Biochemist: A tryptophan sits amid the strands of this site on a Roseomonas acyltransferase, and several side chains of a 76-residue minibinder lean against it.

The target is: MLVLGAQWPGGIHRPSRIVVRDGAQCLLEGDFWINEGARVTLGSGYINSGANISVSGSLTIGHDVAIAENVTIWDADGHAIEGRPTGPQPVVIGNHVWIGLNATILKGVTIGDGAVIAAGAVVTRDVPAGMLAAGVPARPVRPIEWS

The starting binder is: MTKEEIRKTVEEYLDKEFDGNMQIDAIQVDAKQDYALLYGTDLKTGEYYRMLIVIDDGEIYSVAEYLKEPRTDLQN

Here is the predicted structure of the unmutated complex.
Amino acid sequence: MLVLGAQWPGGIHRPSRIVVRDGAQCLLEGDFWINEGARVTLGSGYINSGANISVSGSLTIGHDVAIAENVTIWDADGHAIEGRPTGPQPVVIGNHVWIGLNATILKGVTIGDGAVIAAGAVVTRDVPAGMLAAGVPARPVRPIEWS
Amino acid sequence: MTKEEIRKTVEEYLDKEFDGNMQIDAIQVDAKQDYALLYGTDLKTGEYYRMLIVIDDGEIYSVAEYLKEPRTDLQN
């Protein structure tokens, strides 16, 4: 299911944008909730079934990205957390990234090029380029070069 | 680790994790980086997987996704 420019509950007020870069092919499965004024930029790769993606500000995904089944990506938490900003913080996923089954990517996270996210990981902080990250909360484990 | 050691470790991990039901359809071992990339079939559920299994200091980390059909050749 794809929802663009969602009004709460369930209308469209202003265009949201999904931008696919020239020459890119991206297979999208799962549920996308792209709120009013939000922007999603996609390179190449796929987002598999059961993905739960909610974007209130910005989501950027690079090229050659594999997002496995049941991955959650939220750029906002939907309620105030004391001492923290309440609005969306951009989520950026680089090139050549593999996000494993059931992983969660939270607001403000940047995942560097070539990183891999272990199954079930909950990513609350940036993952450096070329790192395997795992756990709840996810932590970088070691460098890896994969293809 | 040697390729044989990595393969055995991966097989033991999969046997435990899938109760002996994971059939390895294809596997490529990287002994320089101590990981395996594989395609598998869970014979109990009928689910197909692509997995990256990384061994680091005795710990095992899995990066996985479902496949829509079985595969027997790796795409590297």
């Amino acid at each position: 299911m794809l929802v663009l420019g969602a009004q709460w509950p369930g209308g469209i007020h202003r265009p949201s944008r999904i931008v696919v870069r020239d020459g890119a092919q991206c297979l999208l499965e799962g549920d996308f909730w792209i709120n009013e004024g939000a922007r999603v930029t996609l390179g190449s790769g796929y987002i598999n079934s059961g993905a739960n993606i909610s974007v209130s500000g910005s989501l950027t995904i690079g090229h050659d990205v594999a997002i496995a089944e049941n991955v959650t990506i939220w750029d906002a938490d939907g309620h105030a957390i004391e001492g923290r900003p309440t609005g969306p913080q951009p989520v950026v996923i680089g090139n050549h990234v593999w996000i494993g089954l059931n992983a969660t990517i939270l607001k403000g996270v940047t995942i560097g090029d070539g990183a891999v996210i272990a199954a079930g990981a909950v990513v609350t902080r940036d993952v450096p380029a070329g790192m395997l990250a795992a756990g709840v909360p996810a932590r970088p484990v070691r460098p890896i070069e994969w293809s | 680790m040697t390729k044989e050691e990595i393969r055995k470790t991966v097989e033991e991990y999969l046997d435990k994790e899938f109760d002996g039901n994971m059939q390895i359809d294809a596997i490529q071992v990287d002994a320089k980086q101590d990981y395996a990339l594989l395609y598998g079939t869970d014979l109990k559920t009928g689910e197909y997987y692509r997995m990256l299994i990384v061994i680091d200091d005795g710990e095992i980390y899995s990066v996985a996704e479902y496949l829509k059909e079985p595969r027997t050749d790796l795409q590297n």

Structural biologist: Every structure and binding effect here, however plausible, is computed rather than measured. Each trial changes the best binder so far, the template.

Biochemist: The first trial combines Q33K, E65Y and Y66N. Binder Q33 hydrogen-bonds to target R142 and E145, E65 to target Y46 and N48, and Y66 rests on target E69 and L101. Is binding gained or reduced?

Structural biologist: Greatly reduced, in the prediction. No reliable bound arrangement emerges, so I can't single out one change.

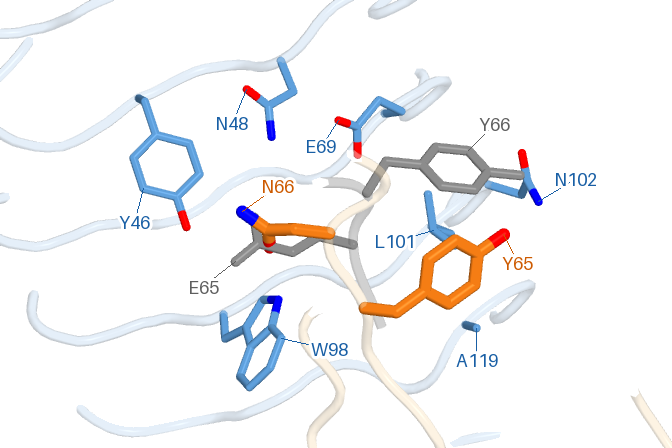
E65Y and Y66N overlaid on the earlier pose near target Y46, N48, E69 and L101, with old side chains gray, new ones orange and target residues blue. The close-ups each come from a single predicted structure, whose polar contacts are dashed; the text follows the consensus of the predictions, so the two can differ.

Biochemist: N76I changes the binder's last residue, which has no lasting target contact. Does this variant hold on more tightly?

Structural biologist: Seemingly not; its predicted grip loosens sharply, and its placement becomes uncertain. The contacts don't explain why.

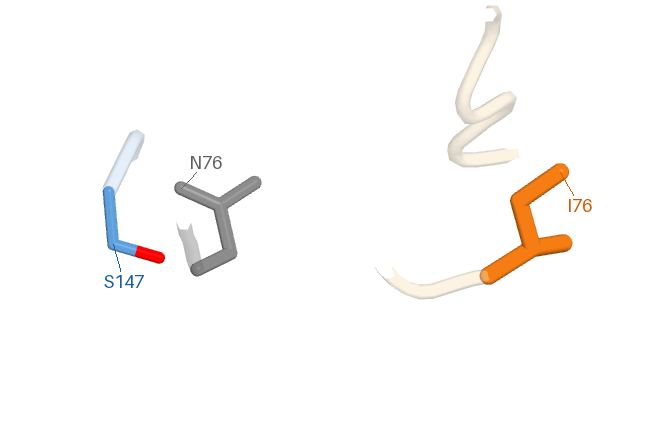
N76I overlaid on the earlier pose near target S147.

Biochemist: V54, on the binder's third strand, nestles against target L132 and I144. Would ordering V54L give me a better binder?

Structural biologist: No, a much worse one is predicted. Leucine touches target R142 instead, while binder L52 picks up target I144. The longer side chain probably doesn't fit valine's hydrophobic niche.

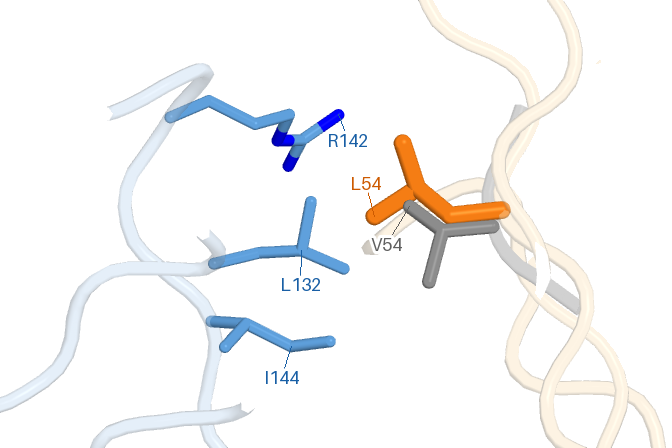
V54L with target L132, R142 and I144.

Biochemist: Binder Y66, on the fourth strand, lies against target E69 and L101, its backbone bonding to E69. True or false: Y66F changes binding very little.

Structural biologist: False; predicted binding deteriorates badly, with no dependable pose. Only a hydroxyl is removed, and the contacts don't reveal why it would matter.

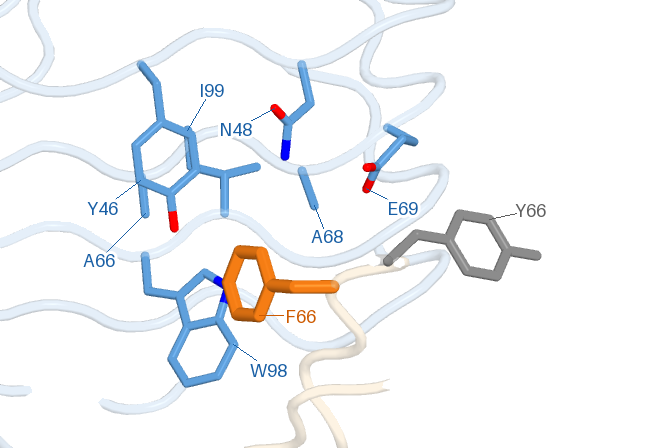
Y66F overlaid on the earlier pose near target Y46, N48 and E69.

Biochemist: Next door, binder E65 hydrogen-bonds to target Y46 and N48, touches Y46, A68 and W98, and sits near the negative E69. Is binding gained or reduced with E65D?

Structural biologist: Gained, by prediction, and this becomes the template. Aspartate keeps both hydrogen bonds and the A68 contact, and adds a bond to the target's E69 backbone. Binder Y66 switches its backbone bond to target N48, and binder Y49 leaves target L101. The shorter acid likely eases repulsion from E69 while still reaching its polar partners.

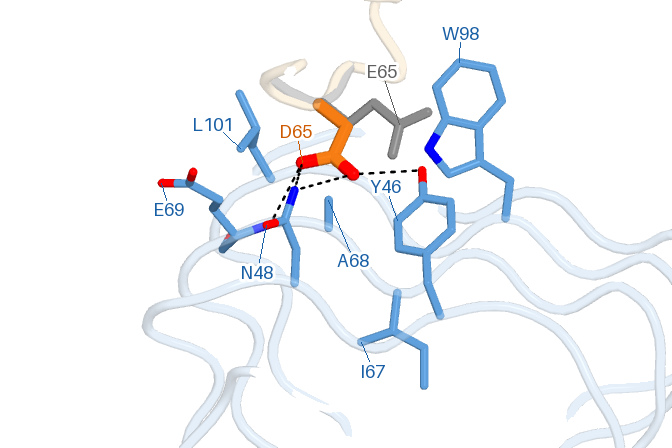
E65D with target Y46, N48, A68 and E69.

Biochemist: Y61, on the binder's fourth strand, covers target L132, A134 and V141. Does Y61S hold on more tightly?

Structural biologist: Seemingly not; the modelled grip is far looser. Serine only grazes target A118, L132 and A134, suggesting that this hydrophobic patch needs a broad cover.

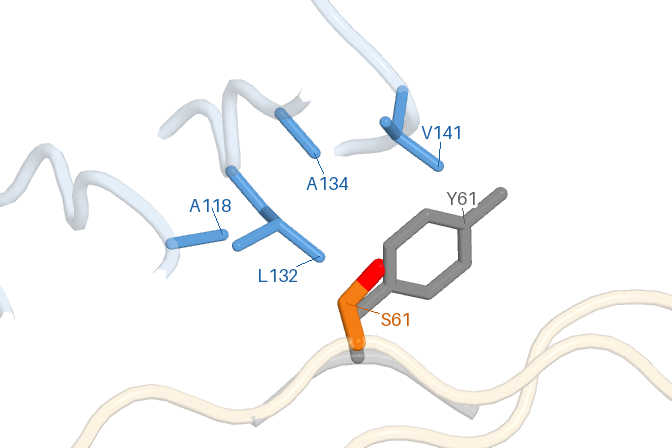
Y61S with target A118, L132, A134 and V141.

Biochemist: Now Q33I, Y61A and A64L. Binder Q33 bonds to target R142 and E145, Y61 covers that patch, and A64 pairs backbones with target L101. Would ordering this give me a better binder?

Structural biologist: No, I'd expect a far worse one, with no convincing docked position. Losing the Y61 ring plausibly contributes, given Y61S, but the changes aren't separated here.

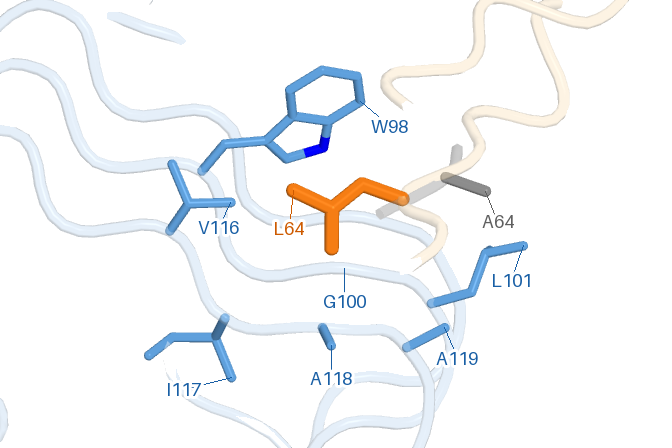
A64L overlaid on the earlier pose near target W98, L101 and A119.

Biochemist: Take R50L, D56E and A64V. Binder R50 leans on target W98, D56 forms a salt bridge with target R142, and A64 touches target L101. True or false: binding changes very little.

Structural biologist: False; computed binding falls steeply. The complex is too uncertain to read new contacts or assign blame.

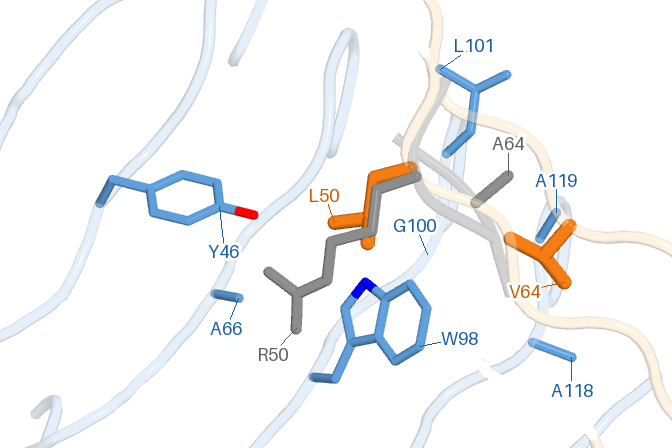
A64V and R50L with target Y46, W98 and L101.

Biochemist: What about R50F, L52R and D65S? Binder R50 and L52 touch target W98, L52 also meets target V116, and D65 bonds to target Y46, N48 and E69. Gained or reduced?

Structural biologist: Heavily reduced, the prediction says, without a settled pose. Putting a charge into L52's hydrophobic surroundings could be costly, though either other change might be too.

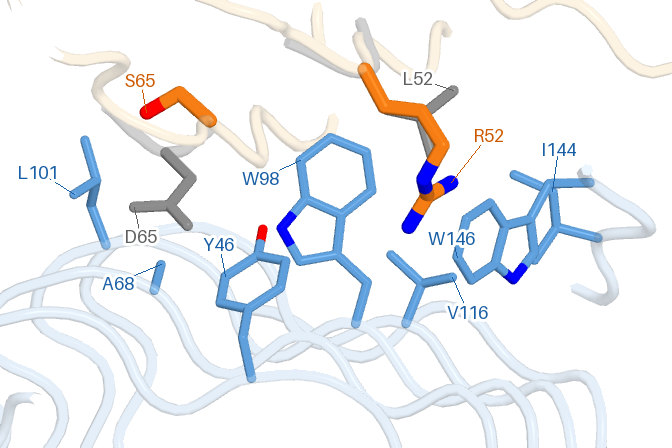
D65S and L52R overlaid on the earlier pose near target Y46, W98 and V116.

Biochemist: I55, on the binder's third strand, bonds through its backbone to target R142. Does I55Q hold on more tightly?

Structural biologist: Seemingly not; its predicted grip stays similar, so the template stands. That bond survives, presumably because it needs no particular side chain, although binder Y35 loses its bond to target E145.

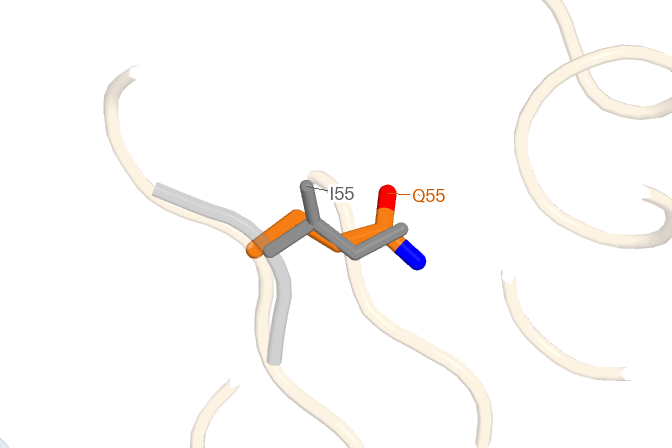
I55Q, with no target residue close enough to be drawn.

Biochemist: Back to binder D65, bonded to target Y46, N48 and the E69 backbone. Would ordering D65Y give me a better binder?

Structural biologist: No, a far worse one by prediction, and it can't be placed reliably. A bulky ring probably crowds this polar spot and can't reproduce aspartate's bonds.

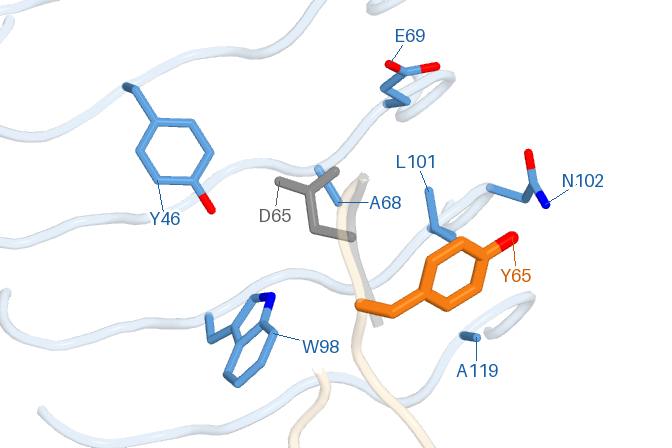
D65Y overlaid on the earlier pose near target Y46, A68, E69 and W98.

Biochemist: Binder A64 touches target L101 and pairs with its backbone. True or false: A64L alone changes binding very little.

Structural biologist: False; modelled binding deteriorates. Leucine keeps both interactions, so the contacts offer no explanation. Perhaps extra bulk sits awkwardly where the backbones meet.

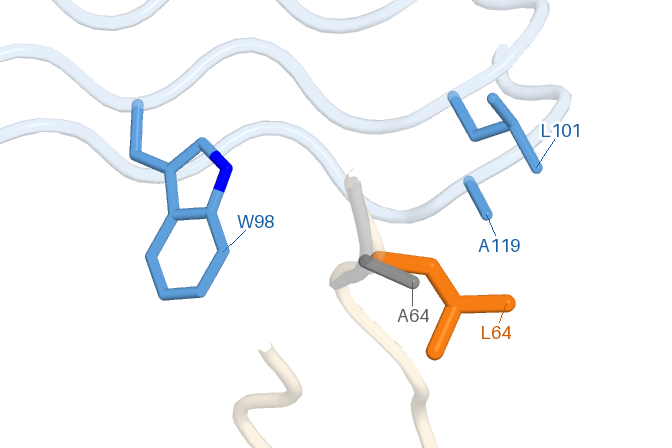
A64L with target W98, L101 and A119.

Biochemist: Next come Q28R, D56H and S62V. Binder Q28 has no stable contact, D56 touches target V141 and salt-bridges to R142, and S62 pairs backbones with target A119. Is binding gained or reduced?

Structural biologist: Gained, as computed, and all three join the template. R28 reaches from the first strand to bond with the target's S147 backbone. H56 rests on target V141 and R142 without the salt bridge, and V62 keeps the backbone pairing. Target R142 also gains a hydrogen bond from binder Q33 and contact with V54, while binder Y35 loses its bond to target E145. Arginine's reach or valine's preference for strands may help, but neither is isolated.

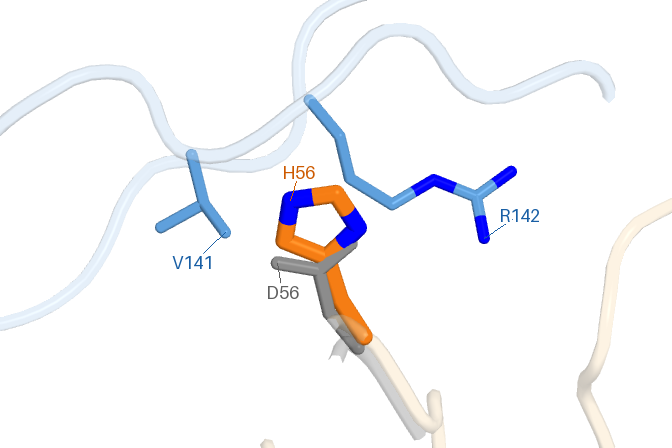
D56H with target V141 and R142.

Biochemist: In this template, binder R50 bonds to target Y46 and lies on W98. Does R50V hold on more tightly?

Structural biologist: Seemingly not; the expected grip is similar, and R50 stays. Valine still touches W98, but the Y46 bond goes, as does binder L52's contact with target V116. Nonpolar contact may matter more here than charge.

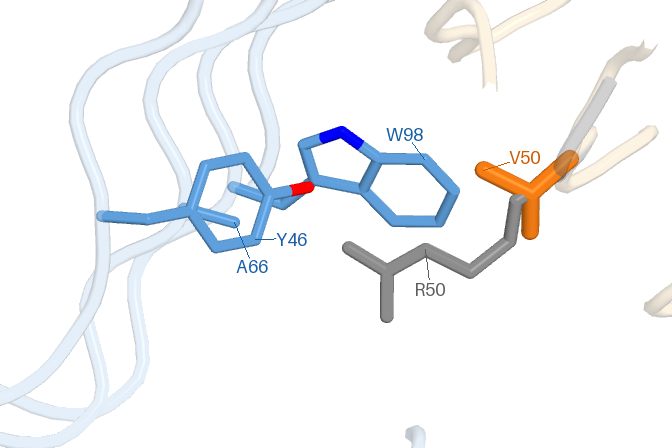
R50V with target Y46, A66 and W98.

Biochemist: Consider Q33F, H56N and D65Q. Binder Q33 bonds to target R142 and E145, H56 touches target V141 and R142, and D65 bonds to target Y46, N48 and E69. Would I be ordering a better binder?

Structural biologist: No, a worse one is predicted. F33 lies along target P143, I144 and E145 but loses glutamine's side-chain bonds. N56 adds a bond to target R142, while Q65 bonds only to target Y46. Lost polar contacts at 33 and 65 may outweigh the gains.

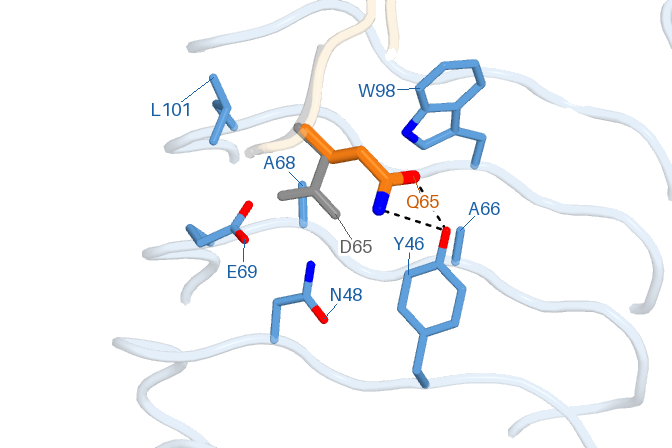
D65Q with target Y46, N48, A68, E69 and W98.

Biochemist: V63, on the binder's fourth strand, tucks against target W98, V116 and I117. True or false: V63H changes binding very little.

Structural biologist: False; predicted binding deteriorates severely, leaving no trustworthy pose. Histidine is probably too large and polar for that hydrophobic hollow.

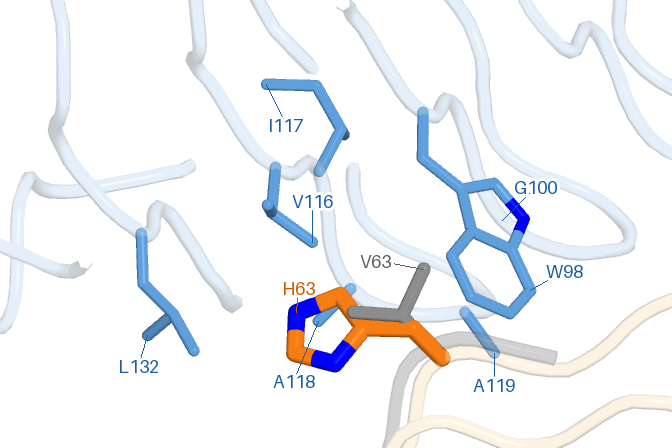
V63H with target W98, V116 and I117.

Biochemist: Now Y35H, M51Y and K68P. Binder Y35 rests on target I144 and W146, M51 brushes target W98, and K68 salt-bridges to target E29. Gained or reduced?

Structural biologist: Reduced, in the model. H35 keeps target I144 and bonds to the E145 backbone but leaves W146. Y51 still only skims target W98, and P68 makes no lasting contact. Losing the salt bridge or the aromatic contact could be responsible.

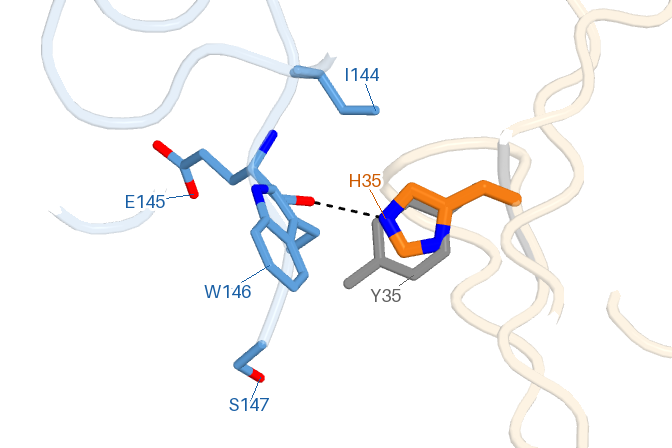
Y35H with target I144, E145 and W146.

Biochemist: And Y35P, L52F and Y61S? Binder Y35 meets target I144 and W146, L52 meets target W98 and V116, and Y61 covers the target's L132 patch. Does this hold on more tightly?

Structural biologist: Seemingly not; its computed grip weakens drastically, with no clear placement. Y61S was already damaging in an earlier template, and proline may also disrupt the binder's second strand.

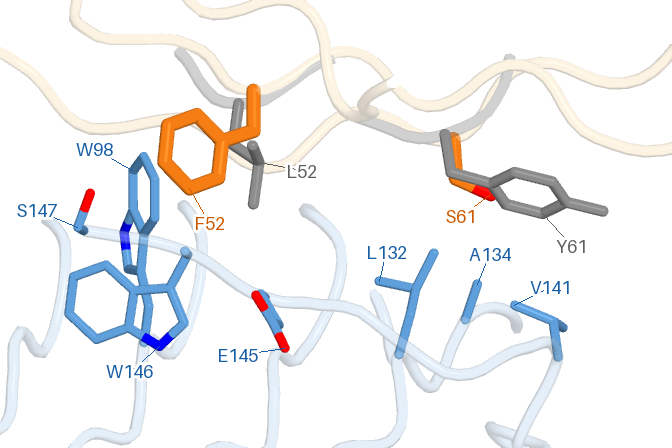
L52F and Y61S with target W98, L132, A134 and V141.

Biochemist: Then L37F, Y61L and A64V. Binder L37 touches target W98, Y61 covers target L132, A134 and V141, and A64 pairs with target L101. Would ordering this give me a better binder?

Structural biologist: No, the prediction is a much worse one. All three keep their partners, but elsewhere binder Q33 loses its side-chain bond to target R142, Y35 leaves target W146, and L52 leaves target V116. The altered shapes may shift how the whole sheet sits.

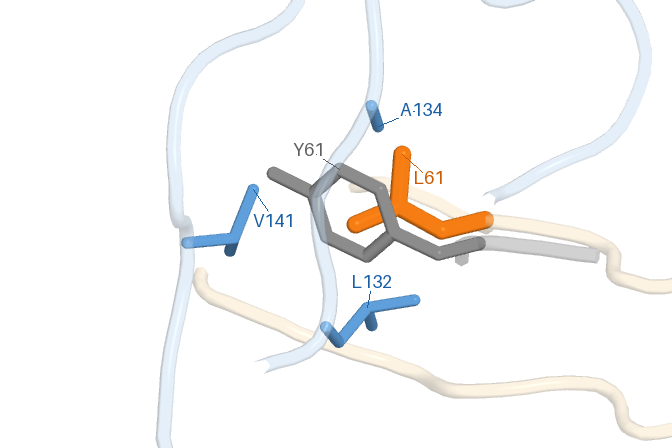
Y61L with target L132, A134 and V141.

Biochemist: Which design comes out best overall?

Structural biologist: The one carrying E65D, Q28R, D56H and S62V. It is predicted to bind far better than the start, with a confidently modelled interface.

Its sequence is: MTKEEIRKTVEEYLDKEFDGNMQIDAIRVDAKQDYALLYGTDLKTGEYYRMLIVIHDGEIYVVADYLKEPRTDLQN

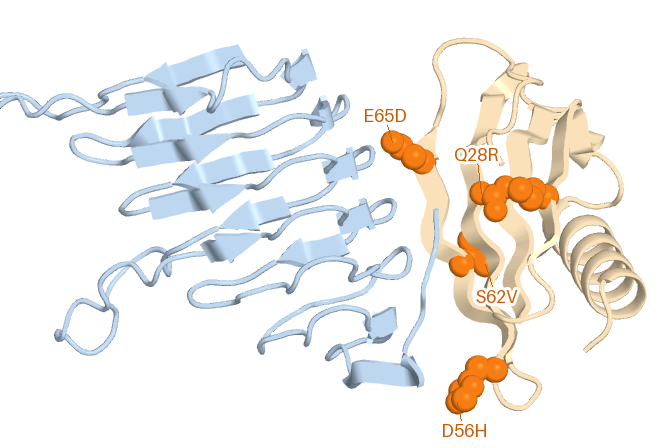
The whole final complex, with the target pale blue, the binder pale orange and side chains that differ from the start as orange spheres.

Biochemist: So what does this target want from a binder?

Structural biologist: The predictions favor a strand whose backbone pairs with target A119 and L101 through binder positions 62 and 64, with a small alanine at 64. Around it, they favor closely fitted hydrophobic side chains: V63 and L52 against target W98 and V116, V54 against target L132 and I144, and the Y61 ring over target L132, A134 and V141.

At the polar end, they favor a short acid at binder position 65 for target Y46 and N48, with tyrosine beside it at 66. Binder Q33, Y35 and K68 look worth keeping, as does the R28, H56 and V62 set, though that evidence comes from combined changes. Position 50 tolerates valine and 55 tolerates glutamine. The predictions argue against extra bulk at 54, 63, 64 or 65, shrinking 61, removing the hydroxyl at 66, and assuming that a residue without contacts, such as binder N76, is free to change.